The target is a transporter substrate-binding domain-containing protein from Aliagarivorans; proteins of this family typically capture small molecules for uptake into the cell. The sequence shown may be one domain of it.

Target sequence: MKHLLTTLVAFALAATMPSDYAAALENDEVIVLEYPPFTTQYRDDYGHAFALLSEYAEQRFKLPPKPEFLSPARAVHELTSGQWCLSFYPAKPLLEDARFLSLADEEVAIGLYRRIDDMTPDSWQDLSELAGYRVAVMRNRQIGPFQKQLIDAQLRLVEVNSVEQGLRMLLRGRVDYAMGDSTSLQTHGLLKRGFSDQQQREIALSQTSLLTAKVGVFYNPKCEKQLFITLPSAAN

The binder is a nanobody, a single antibody domain that reaches its target mainly through three loops, CDR1 to CDR3.

Starting nanobody: DVQLQESGGGLVQAGGSLRLSCAASGSTLKYYARGWWRQAPGKEREFVARIFRDGDTFLADSVKGRFTISIDSAENTLALQMNRLKPEDTAVYYCFANGGKSYWGQGTQVTVSS

Structure prediction before any mutation:
């Protein structure tokens, strides 16, 4: 049985100001949740997905985007108020008229990294085939859909503070899998105190994914003229 | 390739015990994560117990404290000792081994009468 969920992936986190302004976010403010490594207030680039937005914006937006990290509840409030322009938090199906702006040509696979020379499965028909294996996962305030899948399949979750920590535990043999995505080694391996070339060759994302999704941001059509130098092409 | 054959199933009254055995041919089980799954009529297959290459074990909450999984390396067999059996333990029990690929046995019926 295959469960291929084609879900738009959007991320955000809260860093709020007291909100007595006329309830409107600025044109360049983006609703964001803390969801590393995609969006996070603890990186200079605010995470992989936000970096893609910034890169897109250099030639297409009137102003550089600024993150507004919000809790999930605050993000929903801002979206339903109608006074928003950009959001990594899912605006569909919540708002019928929200539009999605793809930030990458290729989809991102979210899944389980493994040691290449290990005897752990590289593929499976059902995630429950992995019951009892230890998997490093990011600590979250709420159980997300991926953690729910892993719990339902009876994997043993090992909470970590970052994808990097999870991948290091994987290399050391302290877990059997580490949750990440198809960009995780690029984000953590090459730019800073990341992984050596040798270490990168010792682990790989498993062939079976938990989710494959497009990376992008939602925008409010009411903000098109304030956001874009030139309106996006007529893709839906 | 590894071939797995279960034995030891049967009919037992509630509170009784059974010991399932799984013989492997084609390879040595000690190099595999090995375990037991079960499927009751009309239900999806569910995990029961696993023993890892390093000897660590993991049991489903529903059987913890009643079932024990072990390896007999001299006979290259995987065993499941099932104590204090309940009617809800009634199922076909499947042996499996995992080492890059998943290998499944054909199953053995366990019936627990009330």
């Amino acid at each position: 049985m295959k469960h291929l969920l084609t879900t738009l992936v959007a991320f955000a986190l809260a860093a709020t100001m007291p909100s007595d302004y006329a309830a409107a976010l600025e044109n360049d403010e983006v609703i964001v949740l803390e969801y590393p490594p995609f969006t996070t207030q603890y990186r200079d680039d605010y995470g992989h997905a936000f970096a893609l937005l910034s890169e897109y914006a250099e030639q297409r937006f009137k102003l550089p985007p600024k993150p507004e990290f919000l809790s999930p509840a605050r993000a929903v409030h801002e979206l339903t108020s109608g006074q928003w322009c950009l959001s990594f938090y899912p605006a569909k199906p919540l708002l019928e008229d929200a539009r999605f702006l793809s930030l990458a040509d290729e989809e991102v696979a979210i899944g389980l990294y493994r040691r290449i020379d290990d005897m752990t499965p590289d593929s499976w028909q059902d995630l429950s085939e992995l019951a009892g294996y230890r998997v490093a996962v990011m600590r979250n305030r709420q159980i997300g859909p991926f953690q729910k899948q892993l719990i339902d399949a009876q994997l043993r979750l090992v909470e970590v503070n970052s994808v990097e920590q999870g991948l290091r535990m994987l290399l050391r043999g302290r877990v059997d899998y580490a949750m990440g995505d198809s960009t995780s080694l690029q984000t953590h391996g090459l730019l800073k105190r990341g992984f050596s070339d040798q270490q990168q060759r010792e682990i790989a994302l498993s062939q079976t994914s938990l989710l494959t999704a497009k990376v992008g941001v939602f925008y409010n059509p009411k903000c098109e003229k304030q956001l874009f130098i030139t309106l996006p092409s007529a893709a839906n | 390739d590894v071939q797995l054959q279960e034995s030891g199933g049967g009919l037992v009254q509630a509170g009784g015990s059974l010991r399932l055995s799984c013989a492997a041919s084609g390879s040595t089980l000690k190099y595999y994560a090995r375990g037991w799954w079960r499927q009751a009529p009309g239900k999806e297959r569910e995990f029961v117990a696993r023993i890892f290459r390093d000897g660590d074990t993991f049991l489903a909450d529903s059987v913890k404290g009643r079932f024990t999984i072990s390896i007999d390396s001299a006979e290259n067999t995987l065993a499941l000792q099932m104590n204090r059996l309940k009617p809800e333990d009634t199922a076909v029990y499947y042996c499996f081994a995992n080492g890059g690929k998943s290998y499944w046995g054909q199953g053995t019926q366990v019936t627990v009468s009330s």

Residues are numbered sequentially along each chain as shown. All structures and all effects on binding described here are computed from models, and none has been tested by experiment.

The target site is a mixed surface. Asp117, Asp118, Asp122 and Glu129 supply negative charge, while Arg114, Arg134 and Arg156 supply positive charge. Between them lie less polar residues, including Met119, Pro121, Ala131, Gly132 and Tyr133. In the starting model, the nanobody's Phe52 and Phe58 (both CDR2) lie against Gly132, with Phe52 also meeting Tyr133 and Phe58 also meeting Arg156. Arg50 hydrogen-bonds to the backbone of Glu129 and Ala131, and Asp56 forms a salt bridge with Arg156. Framework residues Trp37 and Phe47 cover Ser128, Glu129 and Ala131, and Asn98 in CDR3 rests on Pro121.

Each candidate below is built on the incumbent, the best design so far, and is compared with it.

**Candidate 1: F58N + G100Y**

F58N in CDR2 and G100Y in CDR3 are made together in the starting design. Predicted affinity falls sharply, and the starting design remains the incumbent. Phe58 lies against target residues Gly132 and Arg156, whereas Gly100 only grazes Met119 and Thr120. The model finds no reliable placement for the new pair. Losing a large aromatic side chain for small, polar Asn may contribute, but the two substitutions cannot be separated here.

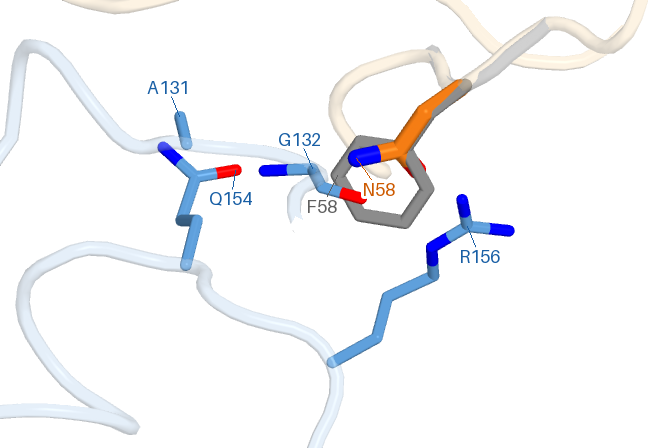
Close-up of F58N laid onto the earlier design's pose, with the old side chain gray, the new one orange and target residues Ala131, Gly132, Gln154 and Arg156 blue. The close-ups each come from a single predicted structure, whose polar contacts are dashed; a bond that most other predictions lack is treated as absent in the text.

**Candidate 2: F52V**

With F52V, a single CDR2 substitution, predicted affinity drops steeply; the incumbent stands. Phe52 covers Gly132 and Tyr133 of the target. Val is also nonpolar but much smaller and has no ring, so it probably cannot fill the same space. The modelled complex loses its dependable pose.

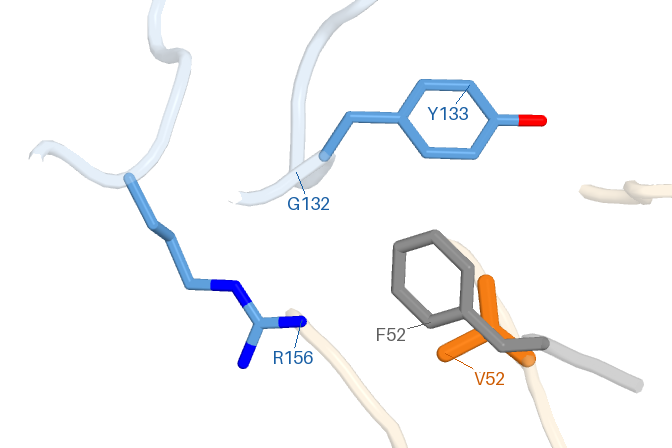
Close-up of F52V laid onto the earlier design's pose, with target residues Gly132, Tyr133 and Arg156.

**Candidate 3: F58I**

F58I tests position 58 alone, and its predicted affinity is far lower than the incumbent's, which is kept. Ile preserves the greasy character of Phe58 but not its aromatic ring. The contacts with target residues Gly132 and Arg156 can no longer be placed with confidence. This suggests that hydrophobicity by itself is not enough here.

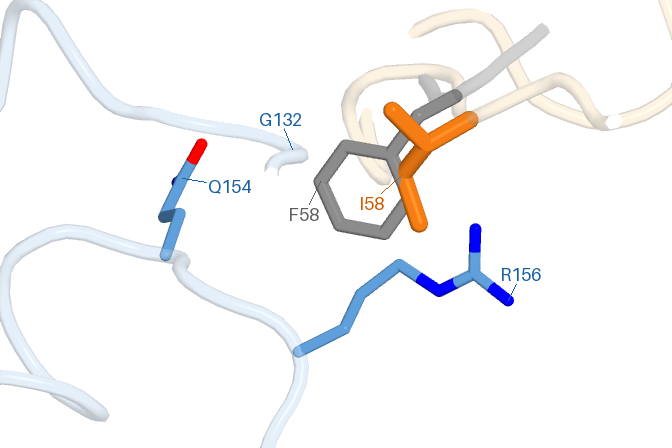
Close-up of F58I, with target residues Gly132, Gln154 and Arg156.

**Candidate 4: F58T + N98W**

F58T in CDR2 is joined by N98W in CDR3. Predicted affinity falls a long way, leaving the incumbent unchanged. Before the change, Phe58 meets Gly132 and Arg156, and Asn98 sits on Pro121. Afterward, neither residue has a trustworthy position. Small, polar Thr is a poor stand-in for Phe, though the share owed to the bulky Trp remains unknown.

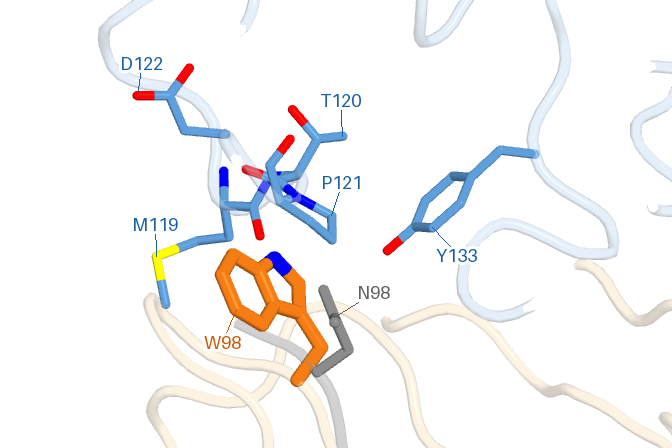
Close-up of N98W laid onto the earlier design's pose, with target residues Met119, Thr120, Pro121, Asp122 and Tyr133.

**Candidate 5: G99I**

G99I, in CDR3, raises predicted affinity and becomes the new incumbent. Gly99 makes only slight contact with the target's Met119, and Ile99 makes no steady contact at all. Elsewhere, Asn98 gains a hydrogen bond to the backbone of Ser123, while Asp56 loses its salt bridge with Arg156. These mixed changes do not clearly explain the gain.

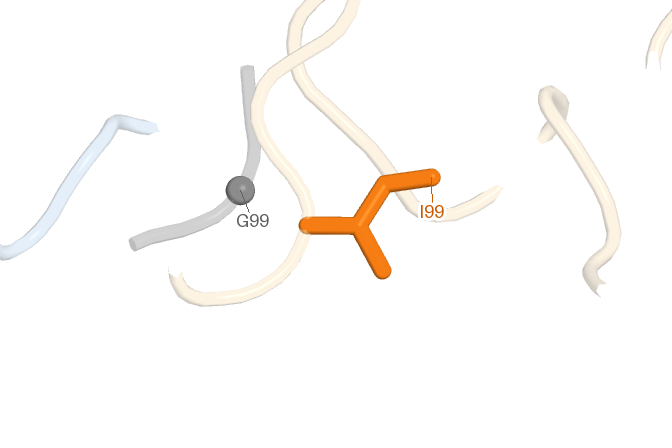
Close-up of G99I, with the old binder laid onto the new pose; no target residue is close enough to be drawn.

**Candidate 6: Y31L + N98S**

Y31L in CDR1 and N98S in CDR3 are added to the Ile99 design. The result is a large fall in predicted affinity, so the incumbent is retained. In that incumbent, Tyr31 rests on Met119, and Asn98 touches Pro121 and hydrogen-bonds to the backbone of Ser123. The model no longer supports a definite arrangement of either residue. Leu lacks the ring and hydroxyl of Tyr, and Ser is shorter than Asn; either loss could matter.

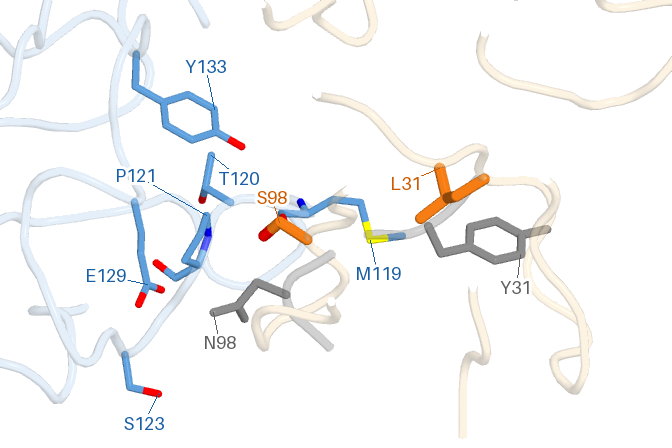
Close-up of N98S and Y31L, with target residues Met119, Thr120, Pro121, Ser123, Glu129 and Tyr133.

**Candidate 7: Y31F**

Y31F removes one hydroxyl group from CDR1, and predicted affinity falls, though less severely than in the preceding candidate. The incumbent carries on. Tyr31 sits against the target's Met119, but Phe31 keeps no steady contact. As the ring is retained, the lost polar group is the likely cause, although no hydrogen bond from it is seen.

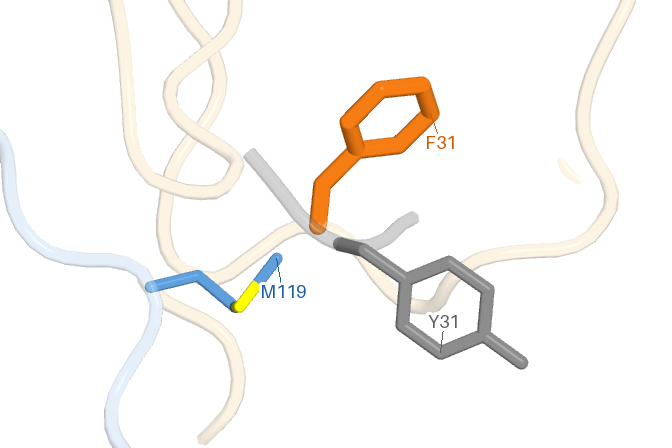
Close-up of Y31F, with target residue Met119.

**Candidate 8: F58H + N98P**

F58H in CDR2 is paired with N98P in CDR3. Predicted affinity is much reduced, and the incumbent is not replaced. The previous contacts are those of Phe58 with Gly132 and Arg156, and of Asn98 with Pro121 and the Ser123 backbone. The new model places neither side chain reliably. His has a ring but is smaller and more polar than Phe, while Pro cannot supply Asn's side-chain hydrogen bond; their effects remain entangled.

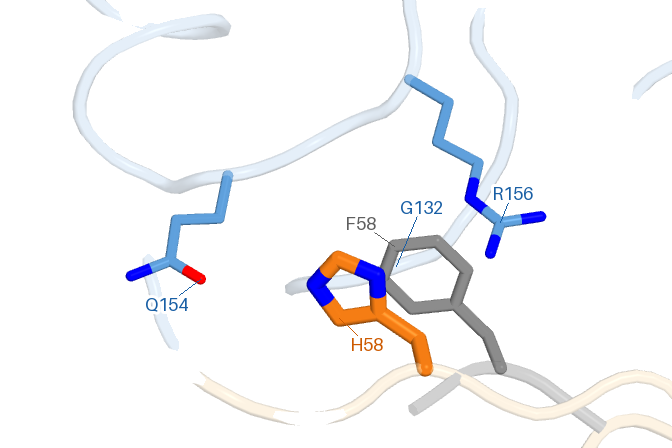
Close-up of F58H, with target residues Gly132, Gln154 and Arg156.

**Candidate 9: A33S + I99R**

A33S in CDR1 and I99R in CDR3 together bring a rise in predicted affinity, and this pair defines the new incumbent. Ile99 has no steady contact, but Arg99 lies against Asp118 and forms a salt bridge with it. Opposite charges offer a plausible reason for the gain. Residue 33 exchanges its contact with Pro121 for a slight one with Tyr133. The whole pose also shifts: Asp56 regains its salt bridge with Arg156, and Arg53 hydrogen-bonds to the Asp118 backbone, while Tyr31 leaves Met119 and Asn98 loses its bond to Ser123. Credit therefore cannot be assigned to one substitution.

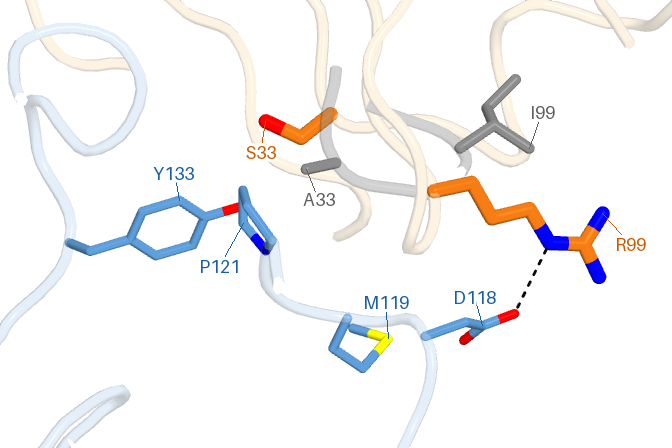
Close-up of A33S and I99R, with target residues Asp118, Met119, Pro121 and Tyr133.

**Candidate 10: R50Y + F58N**

R50Y and F58N both alter CDR2. Predicted affinity falls heavily, and the incumbent holds its place. Arg50 hydrogen-bonds to the backbone of Glu129 and Ala131 and lies on Tyr133; Phe58 now touches Ala131 as well as Gly132 and Arg156. No dependable pose remains. Tyr lacks Arg's positive charge and Asn lacks Phe's bulk, but the pair does not show which loss weighs more.

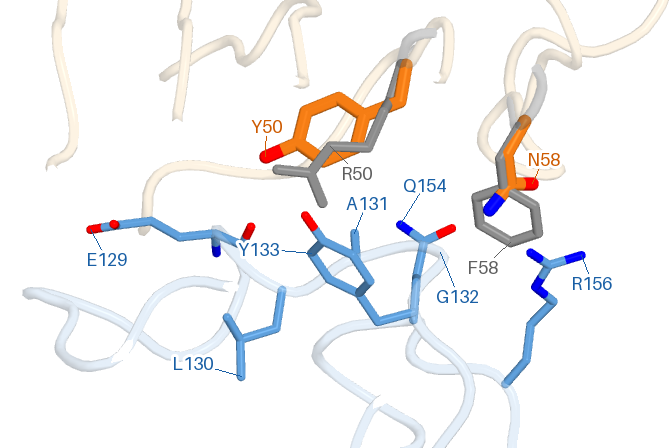
Close-up of R50Y and F58N laid onto the earlier design's pose, with target residues Glu129, Leu130, Ala131, Gly132, Tyr133, Gln154 and Arg156.

**Candidate 11: F52I + F58N**

F52I and F58N replace both CDR2 aromatics at once, and predicted affinity again falls sharply. The incumbent is unchanged. Phe52 covers Gly132 and Tyr133, next to the patch that Phe58 forms on Ala131, Gly132 and Arg156. The likely problem is the loss of aromatic surface at both positions, and the model cannot settle the complex.

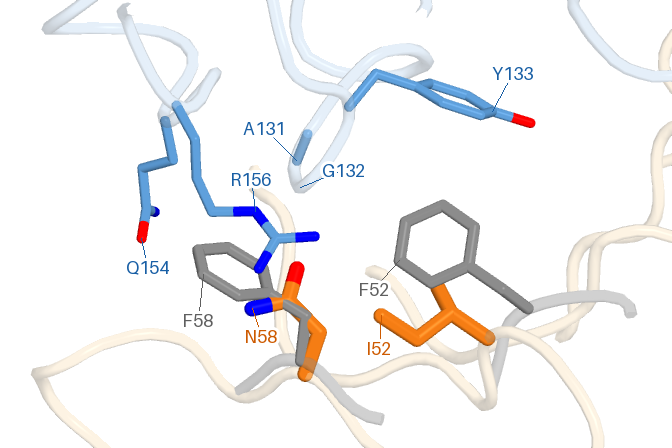
Close-up of F58N and F52I laid onto the earlier design's pose, with target residues Ala131, Gly132, Tyr133, Gln154 and Arg156.

**Candidate 12: R34A + R53P**

R34A in CDR1 and R53P in CDR2 leave predicted affinity about level, so the incumbent stays. Residue 34 has no steady target contact before or after. Arg53 gives up its salt bridge and hydrogen bond with Asp118, and Pro53 only brushes Met119. Arg99 also loses its contacts with Asp118, while Ser33 gains a hydrogen bond to Tyr133. Why such losses cost so little is not evident from the contacts.

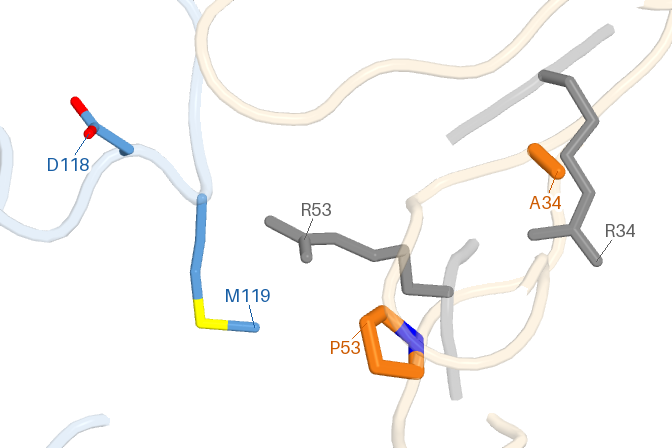
Close-up of R53P and R34A, with target residues Asp118 and Met119.

**Candidate 13: R34S + G100A**

R34S in CDR1 is combined with G100A in CDR3. Predicted affinity rises, and the incumbent gives way to this design. Residue 34 still lacks steady contact with the target. At position 100, the backbone keeps a hydrogen bond to Asp118 and gains one with Asp122, while the small Ala side chain adds contact with Asp118. Asn98 also gains a hydrogen bond to Tyr133, although Arg53 loses its polar links to Asp118. The new CDR3 contacts may account for the gain, but R34S cannot be excluded.

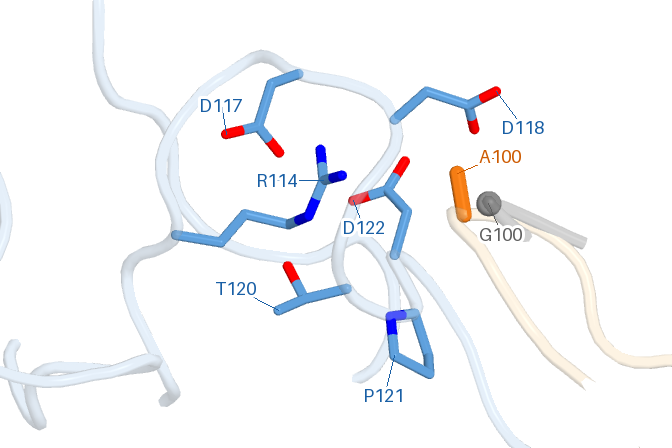
Close-up of G100A, with target residues Arg114, Asp117, Asp118, Thr120, Pro121 and Asp122.

**Candidate 14: F58K + S102R**

F58K in CDR2 and S102R in CDR3 each introduce a positive charge. Predicted affinity falls far below that of the incumbent, which remains in place. Phe58 lies against Gly132 and Arg156; Ser102 makes only marginal contact with Pro121 and Glu129. Neither replacement has a credible position. Lys58 would put positive charge near Arg156, a likely source of repulsion, but the contribution of Arg102 is unresolved.

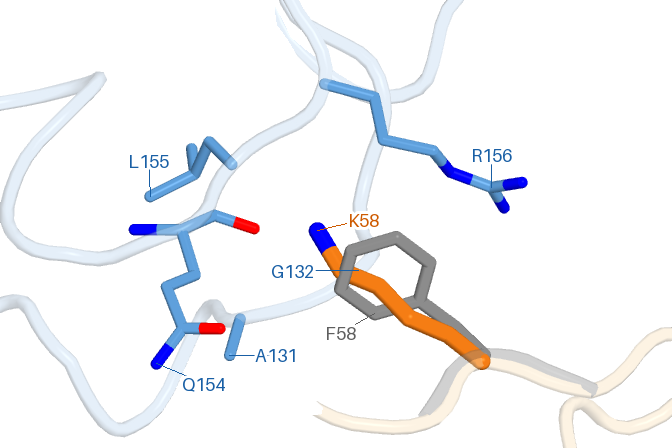
Close-up of F58K laid onto the earlier design's pose, with target residues Ala131, Gly132, Gln154, Leu155 and Arg156.

**Candidate 15: D56E**

D56E lengthens an acidic side chain in CDR2, and predicted affinity is essentially unchanged. The incumbent is kept. Asp56 forms salt bridges with Arg134 and Arg156, and Glu56 forms the same ones. Preserving the negative charge plausibly explains the match.

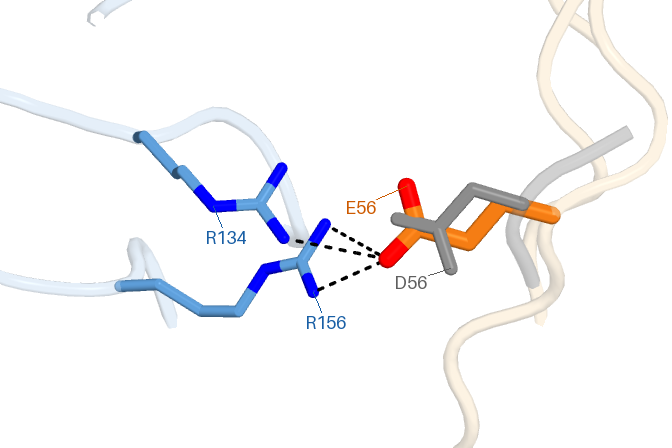
Close-up of D56E, with target residues Arg134 and Arg156.

**The final design**

The best design overall is the incumbent from R34S + G100A. Relative to the start, it carries A33S, R34S, G99R and G100A, and its predicted affinity is far higher. Confidence in its modelled interface is moderate.

Final nanobody: DVQLQESGGGLVQAGGSLRLSCAASGSTLKYYSSGWWRQAPGKEREFVARIFRDGDTFLADSVKGRFTISIDSAENTLALQMNRLKPEDTAVYYCFANRAKSYWGQGTQVTVSS

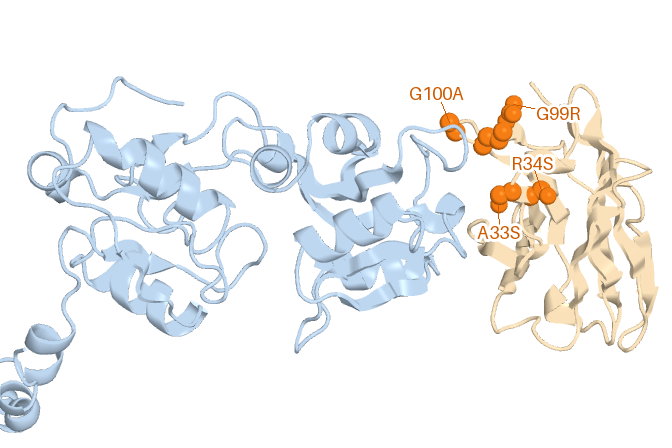
The whole final complex, with the target pale blue, the binder pale orange and the side chains that differ from the start shown as orange spheres.

**What this target wants from a binder**

The predictions favor keeping Phe at binder positions 52 and 58, against the target's Gly132, Tyr133 and Arg156. F52V and F58I each fail alone, and every other replacement tried at these positions fails in combination. Smaller, polar or positively charged side chains are best avoided there.

Position 56 calls for an acid facing Arg134 and Arg156, and Asp and Glu serve equally well. At position 99, Ile improves on Gly, and Arg, introduced with A33S, does better still, probably through its charge attraction to Asp118. Ala at position 100 looks favorable, but it is tested only alongside R34S.

Tyr31 is preferred over Phe in the Ile99 design, although its contact with Met119 disappears in the later pose. Keeping Arg50 and Asn98 is prudent, since they contact the target and their replacements appear only in failed pairs; neither is proven essential. Arg53 seems more negotiable, because R34A + R53P leaves predicted affinity level.